Target, the bacterial NUDIX-family ADP-ribose pyrophosphatase YjhB: MKKELHCAGLIVVKDRQLLLAFSNNKQAWYLPGGKVDAGETAVNGLQREVAEELNIHIPLEELQWYHHISAPAFGENGLQMQQDCFIHALTQTPVPSSEIGAVKYFSLADYQKEPQQVPGVLIAFEKLREDGLVD

Starting nanobody, numbered sequentially along its chain: QVQLQESGGGLVQAGGSLRLSCAASGFTVSDYLMGWYRQAPGKEREFVAWIFKSGGTLYADSVKGRFTISRDNAKNTVYLQMNSLKPEDTAVYYCARLPGPEDGGNRYWGQGTQVTVSS

The predicted pose of the binder on its target:
């Protein structure tokens, strides 16, 4: 059994495109979010990570659990990411900070042109396409 | 028991309007992401509109500007106001509650209500 990494991720869709954040450390575009700390709920962890990464505060009651993603952790041999994704109709403008170098809304087609494609993000695109939210 | 009951469908001429209702029981509509989907004969069920817990909304491009999703929390009911209807809007319309983590990924669906738009 692979070692597991418990994460939370933010899903925001605008104009049929998915919001992603560029990690300076990993040199790839990820769903905003990160690891859920010991003793922390996934939704609390997501709120904390989004505040750190995007300089926005999303009230806990506005975060809606959407989907669970299980995928190999990008760049981490032997780790399986278990990610609870929460969806939000974000009205605030995210401002990248901390380890995040940029934010951008992607179509799947544009994401597939990136040098690196994170498996969990591809799964998020597939779920969103099944739900009719992206192309 | 989670239950969703759609109503308000019918036959209407192109350019007309209908308002669909989705009465919910067994849960509070404002605690969940709620939506409308539709299915035309021989086609896959497709997204129409969502209303988020926050009250924000999201629409399929094909209905944006013509359809409005809303909810009445006191009546525990979600609505779809459909204006400027086209024959292409002909479908069975389904109310949906998207799952919470306790649901194992399963959505709840109503029985559907037929909307038929004649030219």
């Amino acid at each position: 059994m692979k070692k597991e990494l418990h994460c939370a991720g933010l899903i925001v869709v605008k104009d049929r495109q998915l919001l992603l954040a560029f990690s300076n450390n990993k040199q790839a575009w990820y769903l905003p979010g990160g690891k859920v700390d010991a003793g922390e709920t996934a939704v609390n962890g997501l709120q904390r990570e989004v505040a750190e990464e995007l300089n926005i505060h999303i009230p806990l009651e506005e975060l809606q659990w959407y989907h669970h993603i299980s995928a190999p952790a990008f760049g981490e041999n032997g780790l399986q990411m278990q990610q609870d994704c929460f969806i939000h109709a974000l009205t605030q403008t995210p401002v990248p900070s901390s380890e995040i170098g940029a934010v951008k809304y992607f179509s799947l087609a544009d994401y597939q042109k990136e040098p690196q494609q994170v498996p969990g993000v591809l799964i998020a695109f597939e779920k969103l396409r099944e739900d009719g939210l992206v192309d | 028991q989670v239950q969703l009951q759609e109503s308000g469908g019918g036959l209407v001429q192109a350019g007309g309007s209908l308002r669909l209702s989705c009465a919910a029981s067994g849960f509070t509509v404002s605690d969940y992401l709620m939506g409308w989907y539709r299915q035309a004969p021989g086609k896959e069920r497709e997204f129409v509109a969502w209303i988020f817990k926050s009250g924000g909304t999201l629409y399929a491009d094909s209905v944006k500007g013509r359809f409005t999703i809303s909810r009445d929390n006191a009546k525990n009911t979600v609505y779809l106001q459909m204006n400027s209807l086209k024959p292409e809007d002909t479908a069975v319309y389904y109310c949906a509650r998207l799952p919470g983590p306790e649901d194992g990924g399963n959505r709840y669906w109503g029985q559907g209500t037929q909307v038929t738009v004649s030219s």

All structures and outcomes here are computed predictions about the binding interface, not measurements.

## Design 1: P101Y

Q: The binder's P101, in CDR3, rests against target W65. Is the P101Y variant predicted to retain, exceed or fall short of the starting nanobody's binding?

A: It retains it. Tyrosine also lies against target W65, and the larger ring brings no apparent advantage. The starting sequence remains the running best.

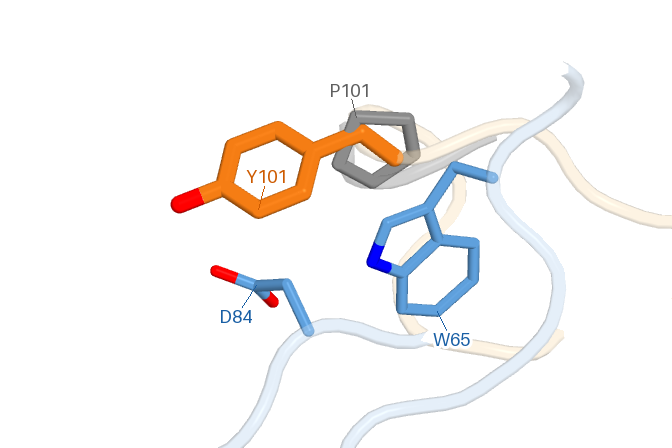
P101Y near target W65 and D84, with the old side chain gray, the new one orange and target residues blue. Here and below, any dashes link polar atoms that lie close in one sampled model; some don't hold up in repeat predictions, and the text doesn't count them.

## Design 2: G100L

Q: The binder's G100, in CDR3, only grazes target W65. What does G100L do to predicted affinity?

A: It lowers it sharply, and no reliable bound structure emerges. The loop may need glycine's small size or its freedom to adopt unusual backbone angles.

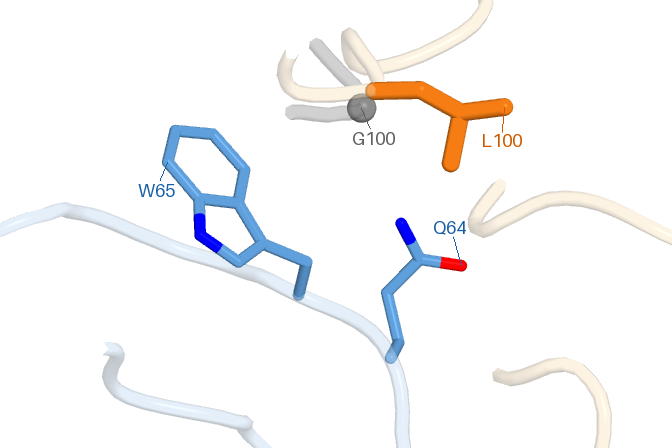
G100L with target Q64 and W65.

## Design 3: G56A

Q: In the binder's CDR2, G56 makes faint contact with target A89. Is predicted binding worse or better with G56A?

A: Better, and G56A joins the running best. Alanine still only skims target A89, but binder F52 gains packing against target Q64, and binder K53 gains a backbone hydrogen bond to that residue. Alanine is less flexible than glycine and may steady the loop in a useful shape.

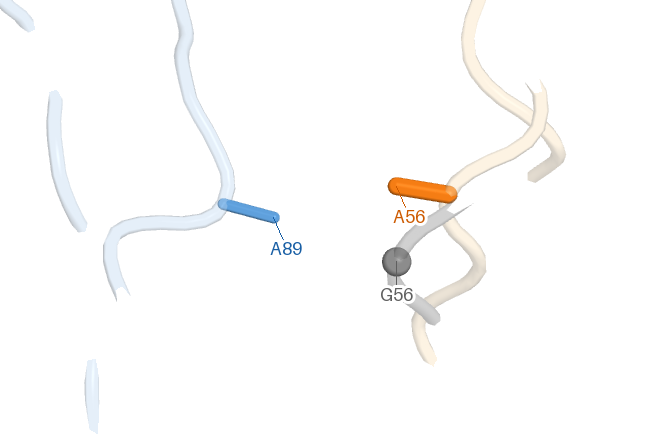
G56A beside target A89.

## Design 4: P101Y

Q: With G56A in place, binder P101 still sits against target W65. Does P101Y retain, exceed or fall short of the running best's modelled binding?

A: It falls far short. Tyrosine keeps the contact, while binder L98 and P99 gain packing against target Y66 and W65, respectively. These contacts do not explain the loss, but a swap tolerated in one sequence can evidently be costly in a close relative.

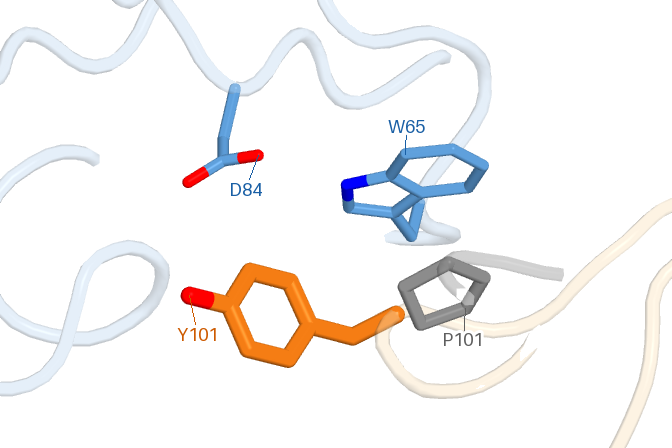
P101Y in the G56A background, with target W65 and D84.

## Design 5: F52R

Q: The binder's F52, in CDR2, nestles against target Q64, I87, H88 and A89. What does F52R do to computed affinity?

A: It lowers it greatly, leaving the binder without a dependable placement. A flexible, charged side chain is probably a poor substitute for a phenyl ring on this partly nonpolar patch.

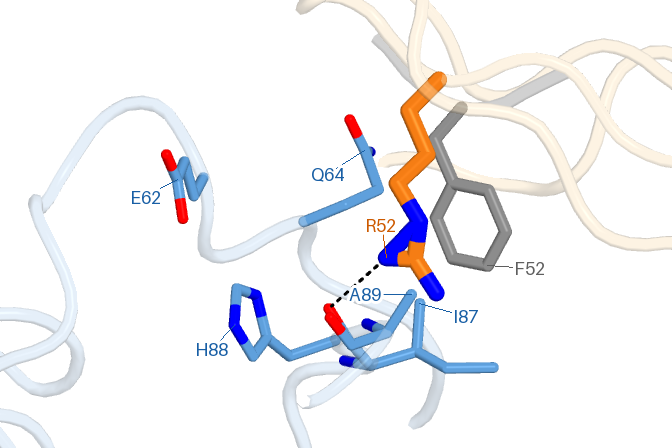
F52R among target E62, Q64, I87, H88 and A89.

## Design 6: R107Y

Q: The binder's R107, in CDR3, forms a salt bridge with target D131 but lies near the positive charge of target K127. Is binding expected to be worse or better with R107Y?

A: Better, so R107Y is carried forward with G56A. Tyrosine hydrogen-bonds to both target residues. The binder's framework Y37 shifts its hydrogen bond from the backbone of target D131 to the side chain, and binder L58 loses its packing against target L133. A neutral hydroxyl probably suits these adjacent opposite charges because it can engage both without repelling either.

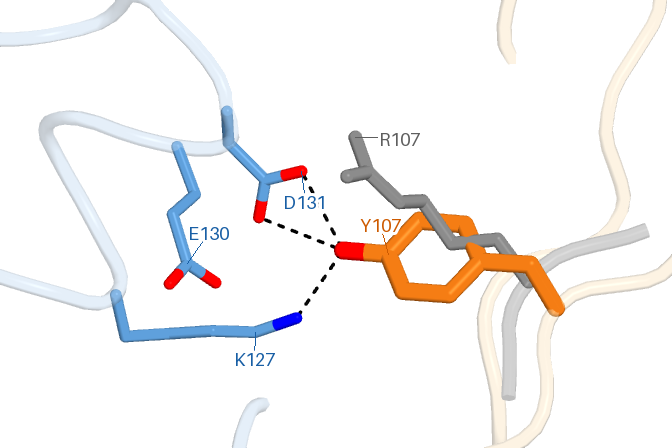
R107Y with target K127, E130 and D131.

## Design 7: P101Y

Q: In the G56A/R107Y binder, P101 continues to touch target W65. Does P101Y retain, exceed or fall short of the running best's predicted binding?

A: It falls far short, and the complex cannot be modelled with confidence. Proline's rigidity may matter more once G56A is present, though the reason is unclear.

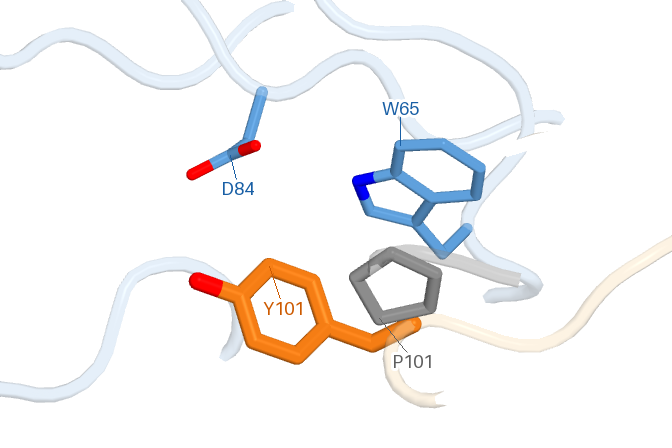
P101Y in the G56A/R107Y background, with target W65 and D84.

## Design 8: N106E

Q: The binder's N106, in CDR3, has no consistent contact with the target. What does N106E do to predicted affinity?

A: Nothing meaningful. Glutamate finds no lasting partner either, so its charge probably faces solvent. The swap is not kept.

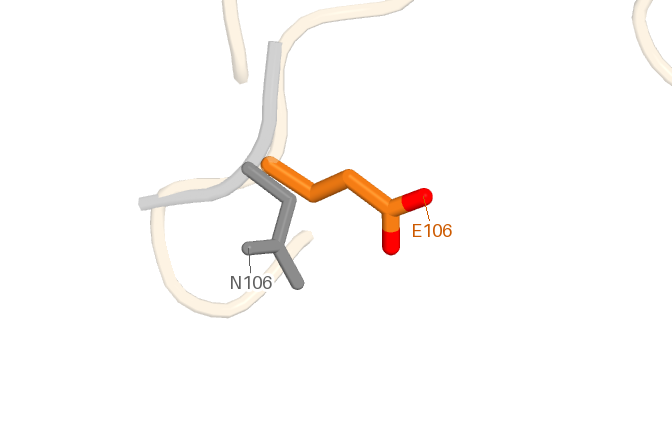
N106E, with no target residue close enough to be drawn.

## Design 9: P101Q

Q: Glutamine offers a flexible, polar side chain where binder P101 meets target W65. Is modelled binding worse or better with P101Q?

A: Much worse. Glutamine still lies against target W65, but hydrogen bonds from binder Y37 to target D131 and from binder Y107 to target K127 disappear. In this background, proline may hold CDR3 in a shape that supports contacts some distance away.

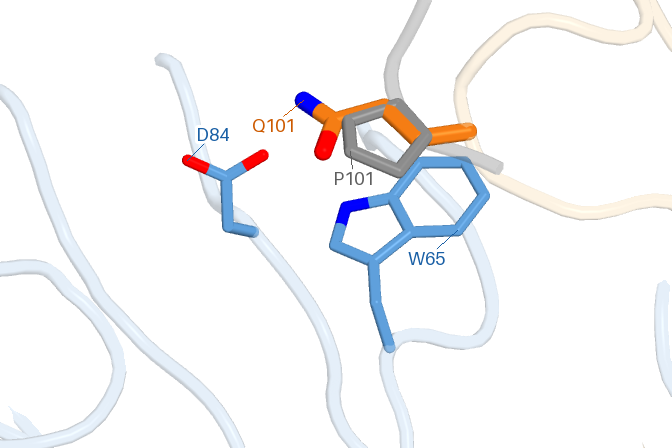
P101Q near target W65 and D84.

## Design 10: K53F

Q: The binder's K53, in CDR2, leans on target Q64 and makes a backbone hydrogen bond to it. Does K53F retain, exceed or fall short of the running best's computed binding?

A: It falls far short. Phenylalanine keeps those contacts and adds target E61 and L63, while binder L58 regains target L133. However, binder Y107 loses its hydrogen bond to target K127, and binder Y37 returns to the backbone of target D131. Accommodating the ring may shift the binder, trading valuable polar contacts for extra packing.

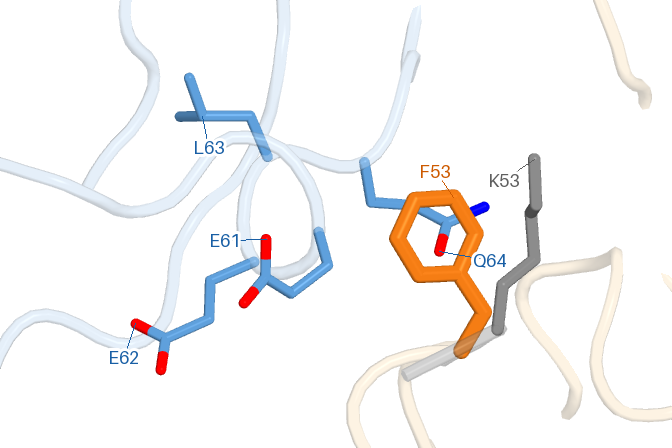
K53F alongside target E61, E62, L63 and Q64.

## Design 11: Y107D

Q: The binder's Y107 hydrogen-bonds to target K127 and D131. What does Y107D do to expected affinity?

A: It lowers it steeply, with no trustworthy bound arrangement. Aspartate is probably too short to bridge the pair and may repel target D131. Here the neutral tyrosine outperforms both charged residues tried.

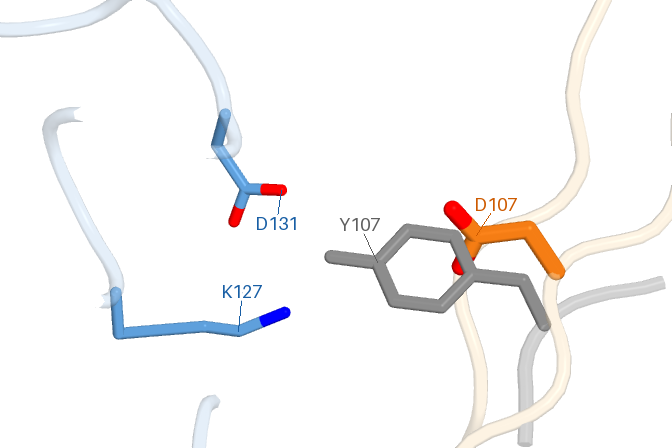
Y107D with target K127 and D131.

## Design 12: L33K

Q: The binder's L33, in CDR1, presses against target Q64. Is predicted binding worse or better with L33K?

A: Far worse. Lysine gives up that packing and merely brushes target Y66. Binder W50 loses target I87, and binder Y37 switches to the backbone of target D131. Target Q64 loses its backbone hydrogen bond from binder K53, instead gaining a hydrogen bond from binder S54 and packing from binder A56. Replacing a compact nonpolar side chain with a long, charged one seems to disturb the surrounding fit.

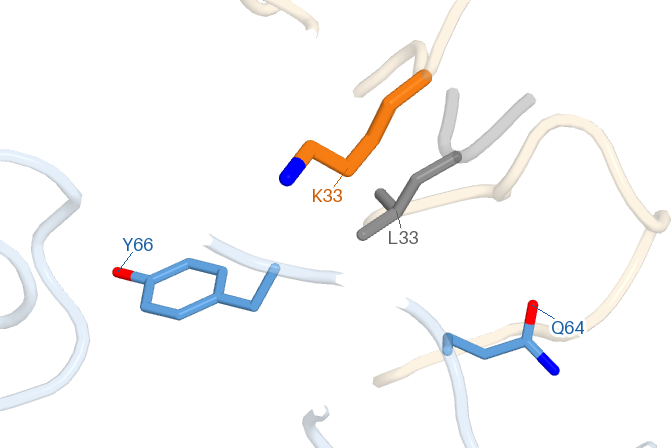
L33K near target Q64 and Y66.

## Design 13: F52Y

Q: In the running best, F52 contacts target Q64 and I87. Does F52Y retain, exceed or fall short of its predicted binding?

A: It falls far short, and the binder's position becomes uncertain. Tyrosine adds only a hydroxyl, so this result and F52R suggest a site with little tolerance for extra length or polarity.

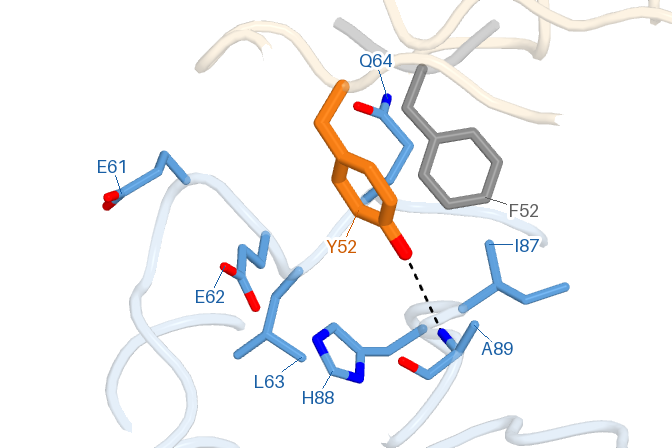
F52Y among target E61 to Q64 and I87 to A89.

## Design 14: L98N

Q: The binder's L98, in CDR3, lies against target Y66. What does L98N do to modelled affinity?

A: It lowers it severely, and no convincing complex results. Asparagine is close to leucine in size but polar, which suggests that the target's ring favors a nonpolar partner.

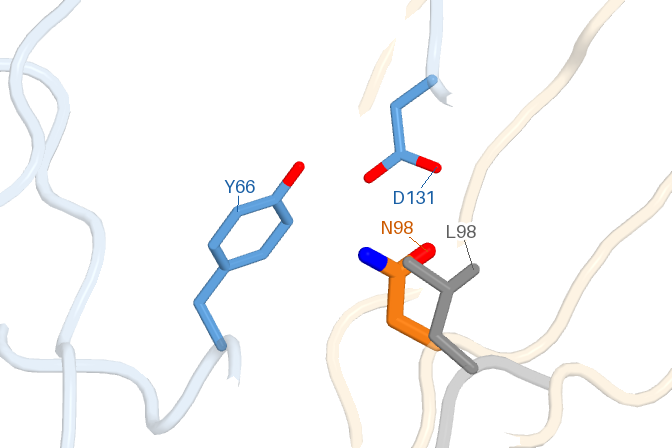
L98N with target Y66 and D131.

## Design 15: W50F

Q: The binder's W50, in CDR2, spans target Y66, I87, D131 and L133. Is computed binding worse or better with W50F?

A: Worse. Phenylalanine holds on to target L133 alone. Being aromatic is apparently not enough, and tryptophan's broader ring system is probably needed to cover the patch.

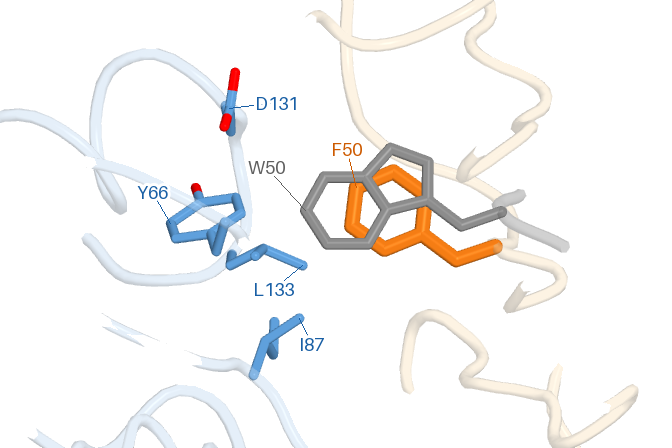
W50F among target Y66, I87, D131 and L133.

## Design 16: G100Y

Q: The binder's G100 still has only glancing contact with target W65. Does G100Y retain, exceed or fall short of the running best's expected binding?

A: It falls far short, with no reliable placement on the target. As with leucine, a bulky side chain may crowd the interface or distort the CDR3 loop.

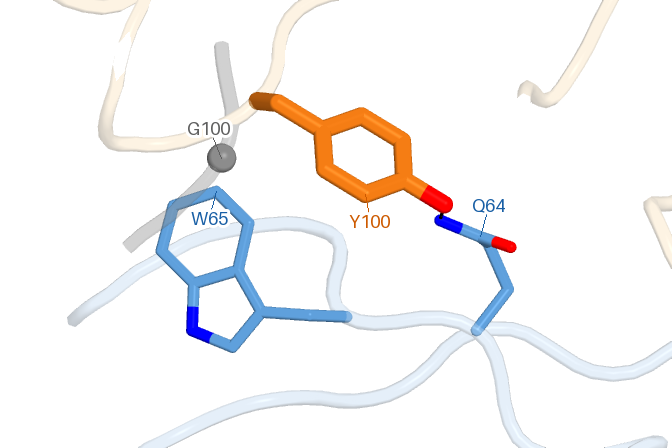
G100Y near target Q64 and W65.

## Design 17: P99M

Q: The binder's P99, in CDR3, lightly touches target W65 and Y66. What does P99M do to predicted affinity?

A: It lowers it greatly, and the bound structure is unresolved. Such faint contacts hardly explain the loss, so proline probably contributes by constraining the loop.

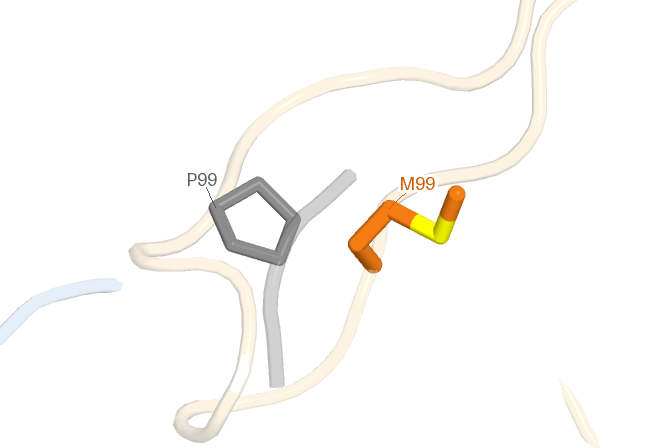
P99M, shown without any target residues.

## Design 18: S54A

Q: The binder's S54, in CDR2, just reaches target E61. Is modelled binding worse or better with S54A?

A: Better, and the swap is kept. Alanine only grazes target E61 and E62, so contacts do not account for the gain. It may favor the loop's bound shape or remove a hydroxyl that lacked a good partner.

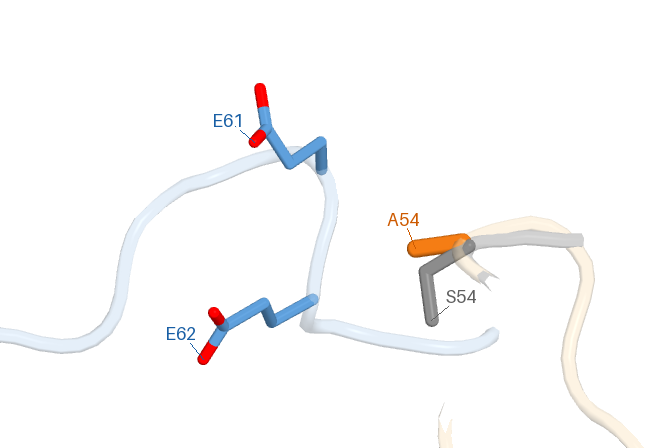
S54A beside target E61 and E62.

## What this target wants from a binder

The best design overall is G56A/R107Y/S54A, with a confidently modelled interface and far better predicted binding than the start.

Its sequence: QVQLQESGGGLVQAGGSLRLSCAASGFTVSDYLMGWYRQAPGKEREFVAWIFKAGATLYADSVKGRFTISRDNAKNTVYLQMNSLKPEDTAVYYCARLPGPEDGGNYYWGQGTQVTVSS

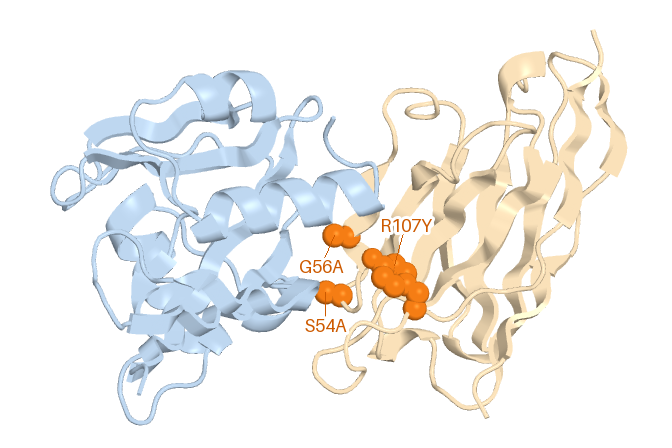
The whole final complex, with the target pale blue, the binder pale orange and the G56A/R107Y/S54A side chains as orange spheres.

The predictions favor an aromatic core on the binder: framework F47 against target G132 and L133, a broad W50 across target Y66, I87, D131 and L133, and F52 against target Q64, I87 and H88. Binder L33 and K53 also hold target Q64, through packing and the K53 backbone hydrogen bond. At the target's charged K127 and D131, neutral hydrogen-bonding groups are favored, with binder Y107 engaging both and binder Y37 joining at the aspartate.

In the binder's loops, the predictions favor alanine at 54 and 56, a nonpolar L98, and an intact P99, G100 and P101, even where direct contact is slight. They argue against charge at 33 or 107, added polarity at 52 or 98, a smaller ring at 50, phenylalanine at 53 and bulk at 100.